Researcher: The site on this Flavobacteriaceae ubiquitin-like domain-containing protein mixes an exposed strand edge, hydrophobic side chains and acidic groups. How does a nanobody satisfy all three?

The target sequence is MADVTVNFKHPTDGRVISVTLDDSMTGQEVIGELIANEFVPASSEGYNIAIKGGRQLTNGKTLLENEVKDNDTIRVIPATDAGNITF

The starting nanobody is EVQLVESGGGLVQTGDSLRLSCAASGSDLDDDIFAWFRQAPGKQRELVARVRSPSFRIYADFAKVRFTISRDTAKQTVYLQMSSLRPEDTAVYYCAVPRNGLYYWGQGTQVTVSS

In silico complex, binder last:
Amino acid sequence: MADVTVNFKHPTDGRVISVTLDDSMTGQEVIGELIANEFVPASSEGYNIAIKGGRQLTNGKTLLENEVKDNDTIRVIPATDAGNITF
Amino acid sequence: EVQLVESGGGLVQTGDSLRLSCAASGSDLDDDIFAWFRQAPGKQRELVARVRSPSFRIYADFAKVRFTISRDTAKQTVYLQMSSLRPEDTAVYYCAVPRNGLYYWGQGTQVTVSS
Repeated sequence: MADVTVNFKHPTDGRVISVTLDDSMTGQEVIGELIANEFVPASSEGYNIAIKGGRQLTNGKTLLENEVKDNDTIRVIPATDAGNITF
Repeated sequence: EVQLVESGGGLVQTGDSLRLSCAASGSDLDDDIFAWFRQAPGKQRELVARVRSPSFRIYADFAKVRFTISRDTAKQTVYLQMSSLRPEDTAVYYCAVPRNGLYYWGQGTQVTVSS
């Protein structure tokens, strides 16, 4: 396992933090740490994470498996409970 | 209740390294966030780094290259390794633990970097 340093961008206010973490952490574990470190509030709908300008990460896979690279910026995205417009 | 005692500060020269320690005592600390803050004369106290899990370490931008936070959960001790010190790093460095919307603070340790 190896460390990677990335930037997380807050979903609503644009705050950015730098984080050094193990690339063996899964996306779900990362989201859990962001909540536990009070970067984002706990949410019953949860969050997704996506590399800026790239695809959404798979929460069940590690950062290494998601091909996260040093200095990537990762957006934190509230998983909305689908405000699908229903008629 | 949480008690925090910082140590390791002192007078050093530009380019030196210094390791600060924060000894923590209290119940059920394993899930707490530990943070280092610093306050230079005439400035607001600012975050340097924070950690809960040893594998997830958060840094302020100015600190991410030159400073390393680490945590030894078995010893209930948090460290701040500072390298390539500069006169602008001169400050009182505080260890802190947020609980229930409040911070518990140590007494601080002075770091003075001479040119």

Modeller: Every structure and effect here comes from computational prediction, and none from measurement. Numbering is sequential along each chain, with no antibody scheme.

Initially, the binder's CDR2 pairs with the target's strand, backbone to backbone: Ser55 with Asp22, Arg57 with Thr20, and Tyr59 with Ser18. The binder's Phe56 sits between that strand and a helix, against target Val19, Leu21, Met25, Val30, Glu33 and Leu34. Each design is compared with the template, the best one so far.

Researcher: What happens with Ser55 to Asn and Arg57 to Gln in the binder's CDR2?

Modeller: Predicted affinity falls sharply, and no reliable pose emerges. Besides its backbone bond, Arg57 forms a salt bridge with target Asp3, which neutral glutamine cannot replace. That may matter, though Asn55 could also contribute.

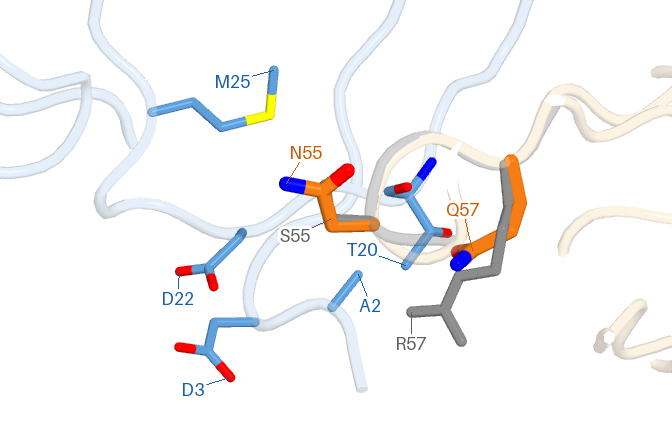
Ser55 to Asn and Arg57 to Gln near target Asp3, Thr20 and Asp22, with old side chains gray, new ones orange and target residues blue. Throughout, dashed lines are the polar contacts of just the one model drawn; a bond that most other predictions lack is treated as absent in the text.

Researcher: And Ile58 to Tyr with Tyr59 to Asp, further along CDR2?

Modeller: The pair is strongly disfavored by the calculation, which cannot place the binder with confidence. Ile58 rests against target Ile17 and Asn37, where tyrosine may be too large. Aspartate is also a poor strand former, so it could unsettle the pairing with Ser18.

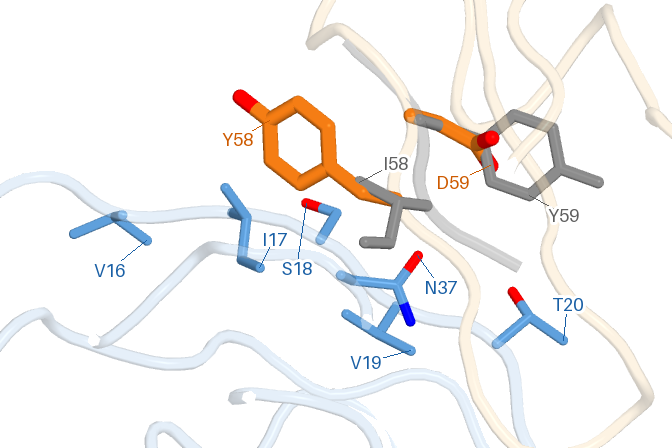
Ile58 to Tyr and Tyr59 to Asp, overlaid on the template's pose, near target Ile17, Ser18 and Asn37.

Researcher: What about Arg50 to Ser and Ile58 to His?

Modeller: This design comes out far behind in the prediction, with its position uncertain. The binder's Arg50 hydrogen-bonds to the backbone of target Asn37, probably beyond serine's reach. Histidine, meanwhile, is a more polar partner for target Ile17.

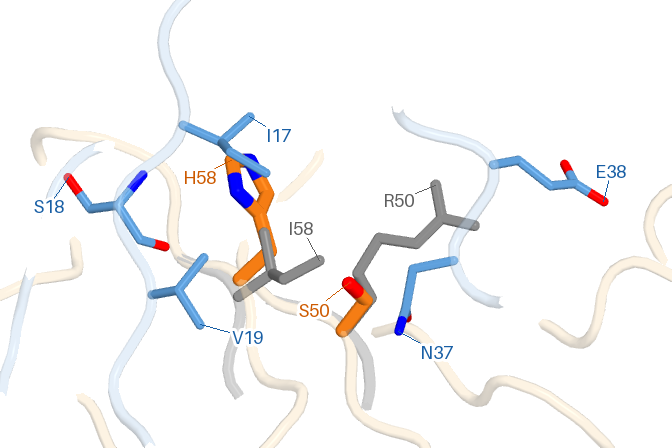
Arg50 to Ser and Ile58 to His, overlaid on the template's pose, near target Ile17, Asn37 and Glu38.

Researcher: How do Ser53 to Tyr and Tyr59 to Phe fare in CDR2?

Modeller: The modelled interface deteriorates badly, leaving no dependable pose. Ser53 only grazes target Glu33, and a large ring might crowd that spot. Phenylalanine should still permit the backbone bond to Ser18, so I suspect Tyr53.

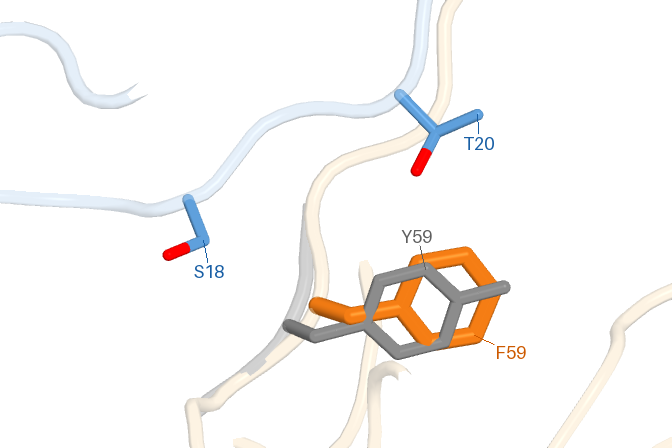
Tyr59 to Phe beside target Ser18 and Thr20.

Researcher: Suppose Ser53 goes to His, and Phe56 to Leu?

Modeller: That is predicted to impair binding severely, and the complex is poorly defined. Leucine stays hydrophobic but lacks the broad ring that spans target Val19, Leu21 and Leu34. It may underfill the space, although His53 cannot be excluded as a cause.

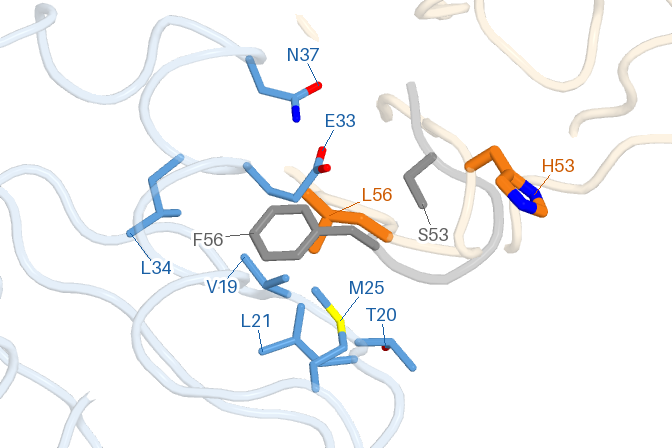
Ser53 to His and Phe56 to Leu near target Val19, Leu21, Glu33 and Leu34.

Researcher: What of Leu29 to Phe in CDR1 and Pro54 to Ser in CDR2?

Modeller: Predicted affinity falls. Neither position keeps a steady hold on the target before or after, so the contacts don't explain it. Proline restricts backbone motion, and losing it might loosen CDR2.

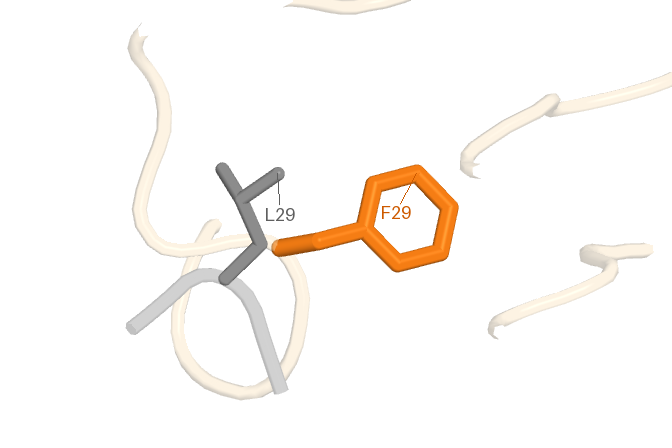
Leu29 to Phe, with no target residue close enough to draw.

Researcher: And Arg52 to Trp with Phe56 to Val?

Modeller: The calculation disfavors them heavily and finds no convincing arrangement. The binder's Arg52 forms a salt bridge with target Glu33 and leans on Ala36. Tryptophan lacks that charge, while valine offers much less surface than Phe56, so either loss could be responsible.

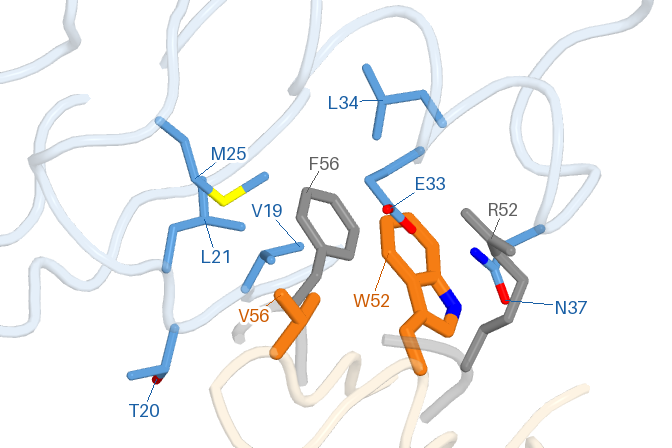
Arg52 to Trp and Phe56 to Val near target Val19, Leu21, Glu33 and Leu34.

Researcher: What does Ser55 to Ala do alongside Tyr59 to Phe?

Modeller: Predicted affinity is essentially unchanged, and the template stays. Both backbone bonds, to target Asp22 and Ser18, survive, and the binder's Phe56 also touches target Phe8. Both hydroxyls seem dispensable, which supports suspecting Tyr53 earlier.

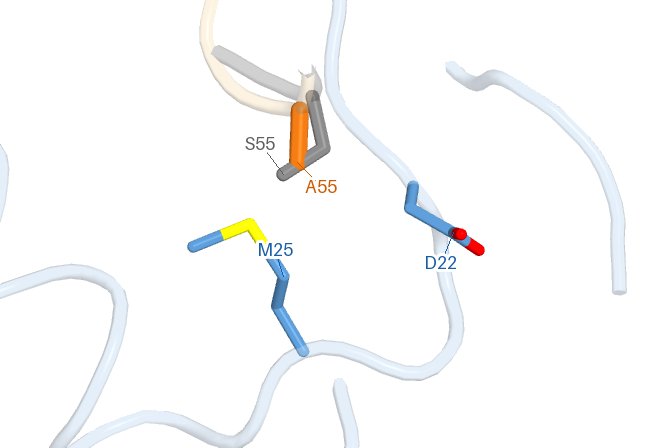
Ser55 to Ala beside target Asp22 and Met25.

Researcher: How about Phe34 to Lys in CDR1 and Pro98 to Arg in CDR3?

Modeller: The modelled interface improves, and this design becomes the template. Pro98 has no lasting target contact, whereas Arg98 lies against Glu38 in a target loop and forms a salt bridge with it. That plausibly explains the gain. The binder's position 34 has no steady contact either way, but Lys34 could contribute indirectly.

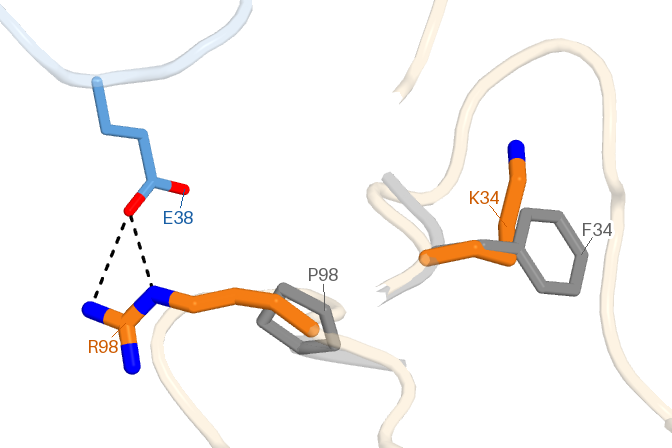
Phe34 to Lys and Pro98 to Arg, with target Glu38.

Researcher: On that template, what about Arg50 to Ser and Phe56 to His?

Modeller: Predicted affinity falls steeply, and the placement becomes unreliable. Histidine keeps a ring but brings polar nitrogens toward target Val19 and Leu21, where burying them is probably costly. Ser50 also removes the side chain that bonds to target Asn37.

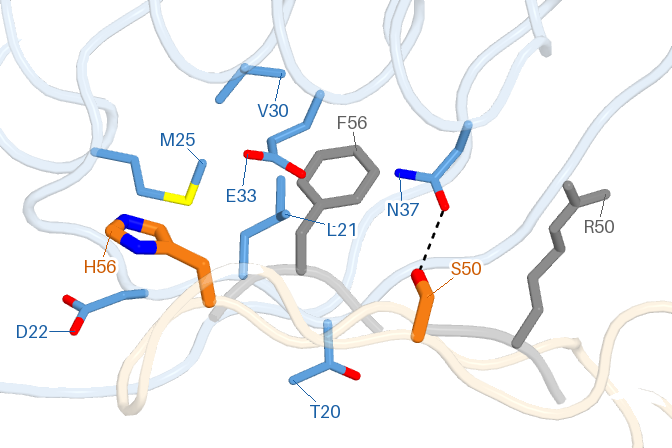
Arg50 to Ser and Phe56 to His near target Leu21, Met25, Val30 and Asn37.

Researcher: And Phe56 to Lys with Ile58 to Val?

Modeller: They come out well behind in the prediction, without a trustworthy pose. In this binding mode, lysine would put a charge among hydrophobic target residues. Valine also shortens the side chain that meets target Ile17 and Asn37.

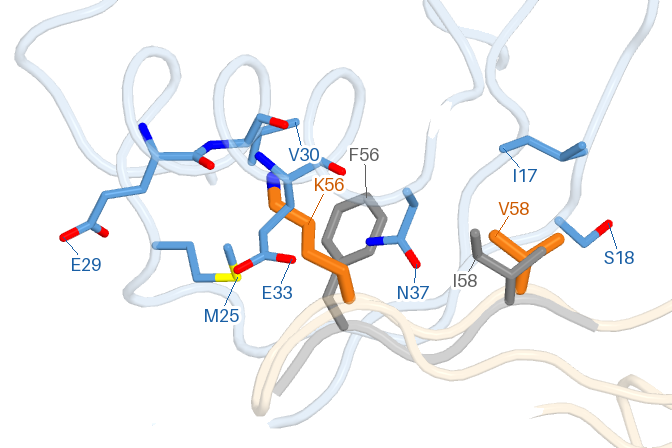
Phe56 to Lys and Ile58 to Val, overlaid on the template's pose, near target Ile17, Val30, Glu33 and Asn37.

Researcher: What follows from Val51 to Gln and Arg52 to Val in CDR2?

Modeller: These swaps are predicted to impair binding greatly, and the docking is uncertain. Valine cannot replace Arg52's salt bridge to target Glu33. Val51 only brushes target Asn37, so any harm from glutamine may come through the binder's own packing.

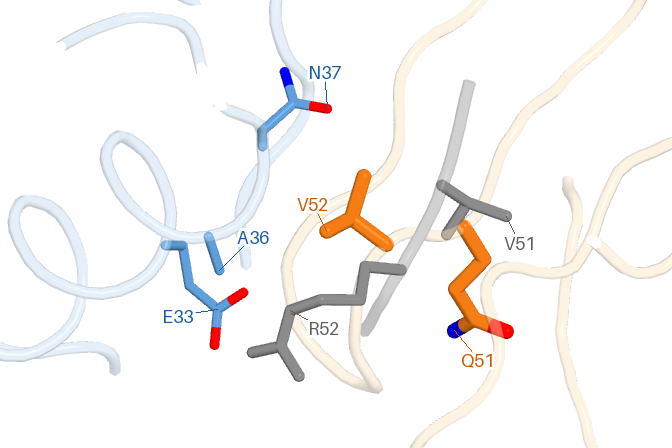
Val51 to Gln and Arg52 to Val near target Glu33, Ala36 and Asn37.

Researcher: Take Phe56 to Tyr, together with Arg98 to Asn.

Modeller: The modelled interface deteriorates drastically, with no settled pose. Tyrosine adds a hydroxyl that the hydrophobic patch may not accommodate, and asparagine gives up the charge pairing with target Glu38. Since the starting design docks without Arg98, I lean toward Tyr56 as the cause.

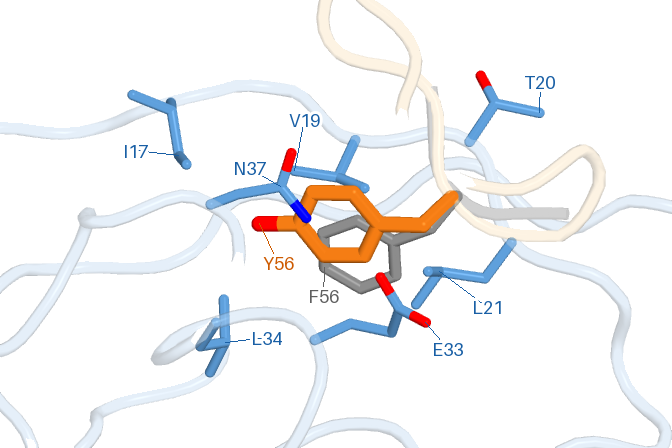
Phe56 to Tyr near target Val19, Leu21, Glu33 and Leu34.

Researcher: What about Ser53 to Ile in CDR2 and Asn100 to Arg in CDR3?

Modeller: Predicted affinity rises, and both swaps enter the template. Ile53 packs against target Glu33, which serine only skims, and the binder's Ser55 now also rests on target Asp22. Isoleucine may cover the glutamate's nonpolar stem without a ring's bulk. Position 100 has no stable contact before or after, though added positive charge could suit this acidic target.

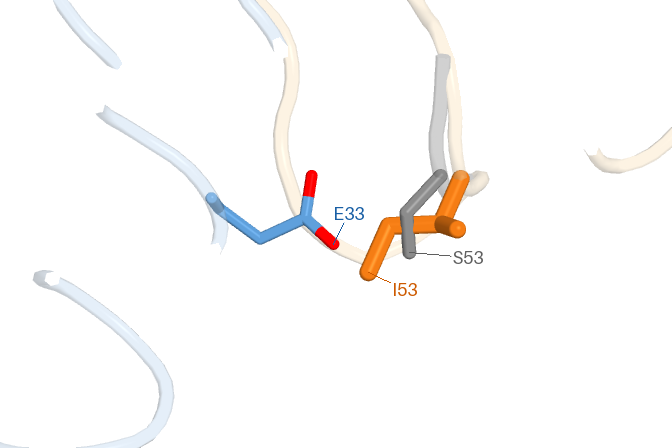
Ser53 to Ile beside target Glu33.

Researcher: And Phe56 to Arg with Arg57 to Lys?

Modeller: The calculation strongly disfavors this design and yields no credible pose. The template's Phe56 meets target Val19, Leu21, Met25, Glu33, Leu34 and Asn37, a setting probably too hydrophobic for arginine. Lys57 keeps the charge but may not reproduce Arg57's bridge to Asp3 or its packing on Thr20.

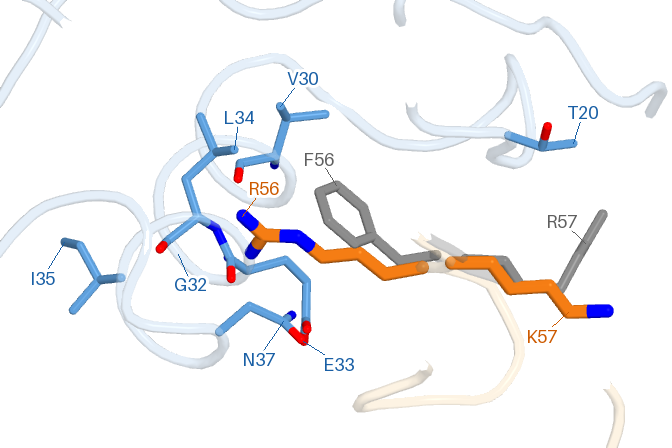
Phe56 to Arg and Arg57 to Lys, overlaid on the template's pose, near target Thr20, Glu33, Leu34 and Asn37.

Researcher: How do Asp31 to Asn in CDR1 and Arg99 to His in CDR3 compare?

Modeller: They come out behind in the prediction. Neither the old nor the new residues touch the target consistently, so the contacts offer no explanation.

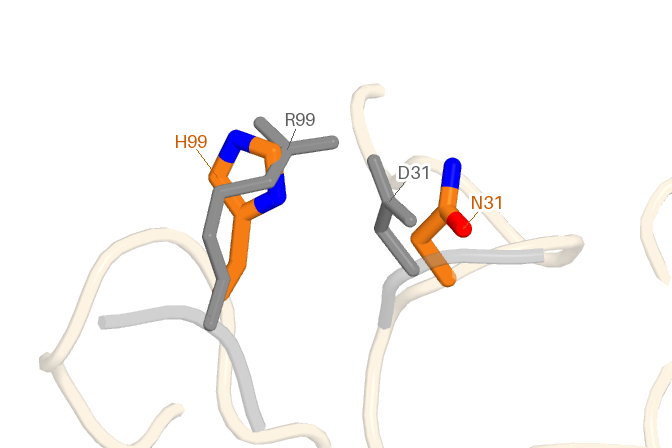
Asp31 to Asn and Arg99 to His, with no target residue near enough to show.

Researcher: What about Leu29 to Phe in CDR1 with Tyr103 to Trp in CDR3?

Modeller: The prediction is about level, so the template is kept. Both positions remain without steady target contacts. Phe29 appears tolerated here, which hints that Pro54 to Ser caused the earlier drop.

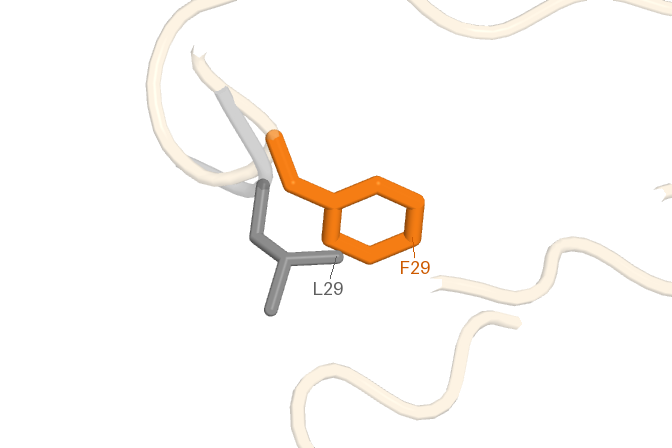
Leu29 to Phe, with no target residue within drawing range.

Researcher: And Ile33 to Phe in CDR1 with Tyr59 to His in CDR2?

Modeller: Predicted affinity falls a long way. The binder's Ile33 packs against target Asn37, whereas Phe33 loses that contact and just grazes Ala36. His59 retains the backbone bond to Ser18, so a poorly fitting Phe33 seems the likelier cause, though histidine may share in it.

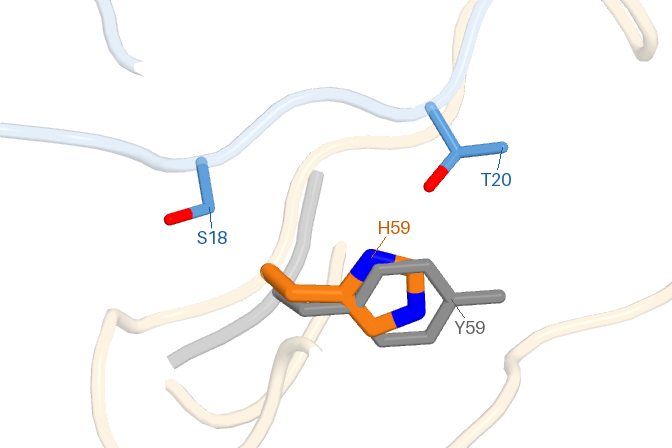
Tyr59 to His beside target Ser18 and Thr20.

Researcher: Which design stands best overall?

Modeller: The template carrying Phe34 to Lys, Ser53 to Ile, Pro98 to Arg and Asn100 to Arg. It comes out far ahead of the start in the prediction, with a confidently modelled interface.

Its sequence is EVQLVESGGGLVQTGDSLRLSCAASGSDLDDDIKAWFRQAPGKQRELVARVRIPSFRIYADFAKVRFTISRDTAKQTVYLQMSSLRPEDTAVYYCAVRRRGLYYWGQGTQVTVSS

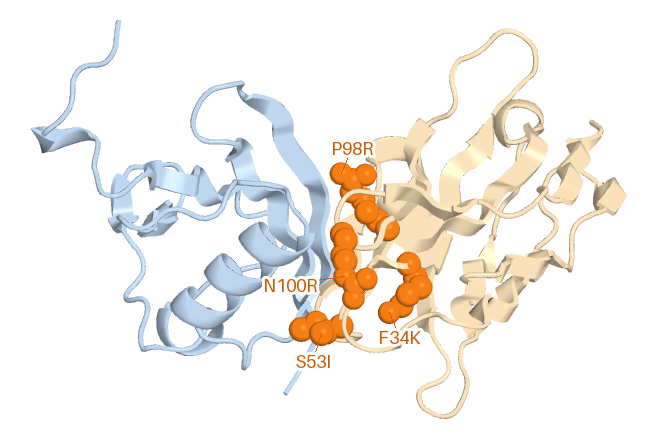
The whole final complex, with the target pale blue, the binder pale orange and side chains that differ from the start as orange spheres.

Researcher: So what does this target want from a binder?

Modeller: The predictions favor a CDR2 whose positions 55, 57 and 59 pair through their backbone with target Asp22, Thr20 and Ser18. Alanine at 55 and phenylalanine at 59 are tolerated together. At the centre they favor Phe56, since every design replacing it loses its pose, whether with a smaller, polar or charged residue.

Around that core, they favor isoleucines at binder positions 33, 53 and 58, meeting target Asn37, Glu33 and Ile17 respectively. They also favor arginines at 52, 57 and 98, paired with target Glu33, Asp3 and Glu38.

Because swaps come in pairs, individual preferences remain inferences. With that limit, the predictions argue against replacing Phe56 or Pro54, neutralizing those arginines, or putting rings where the isoleucines sit.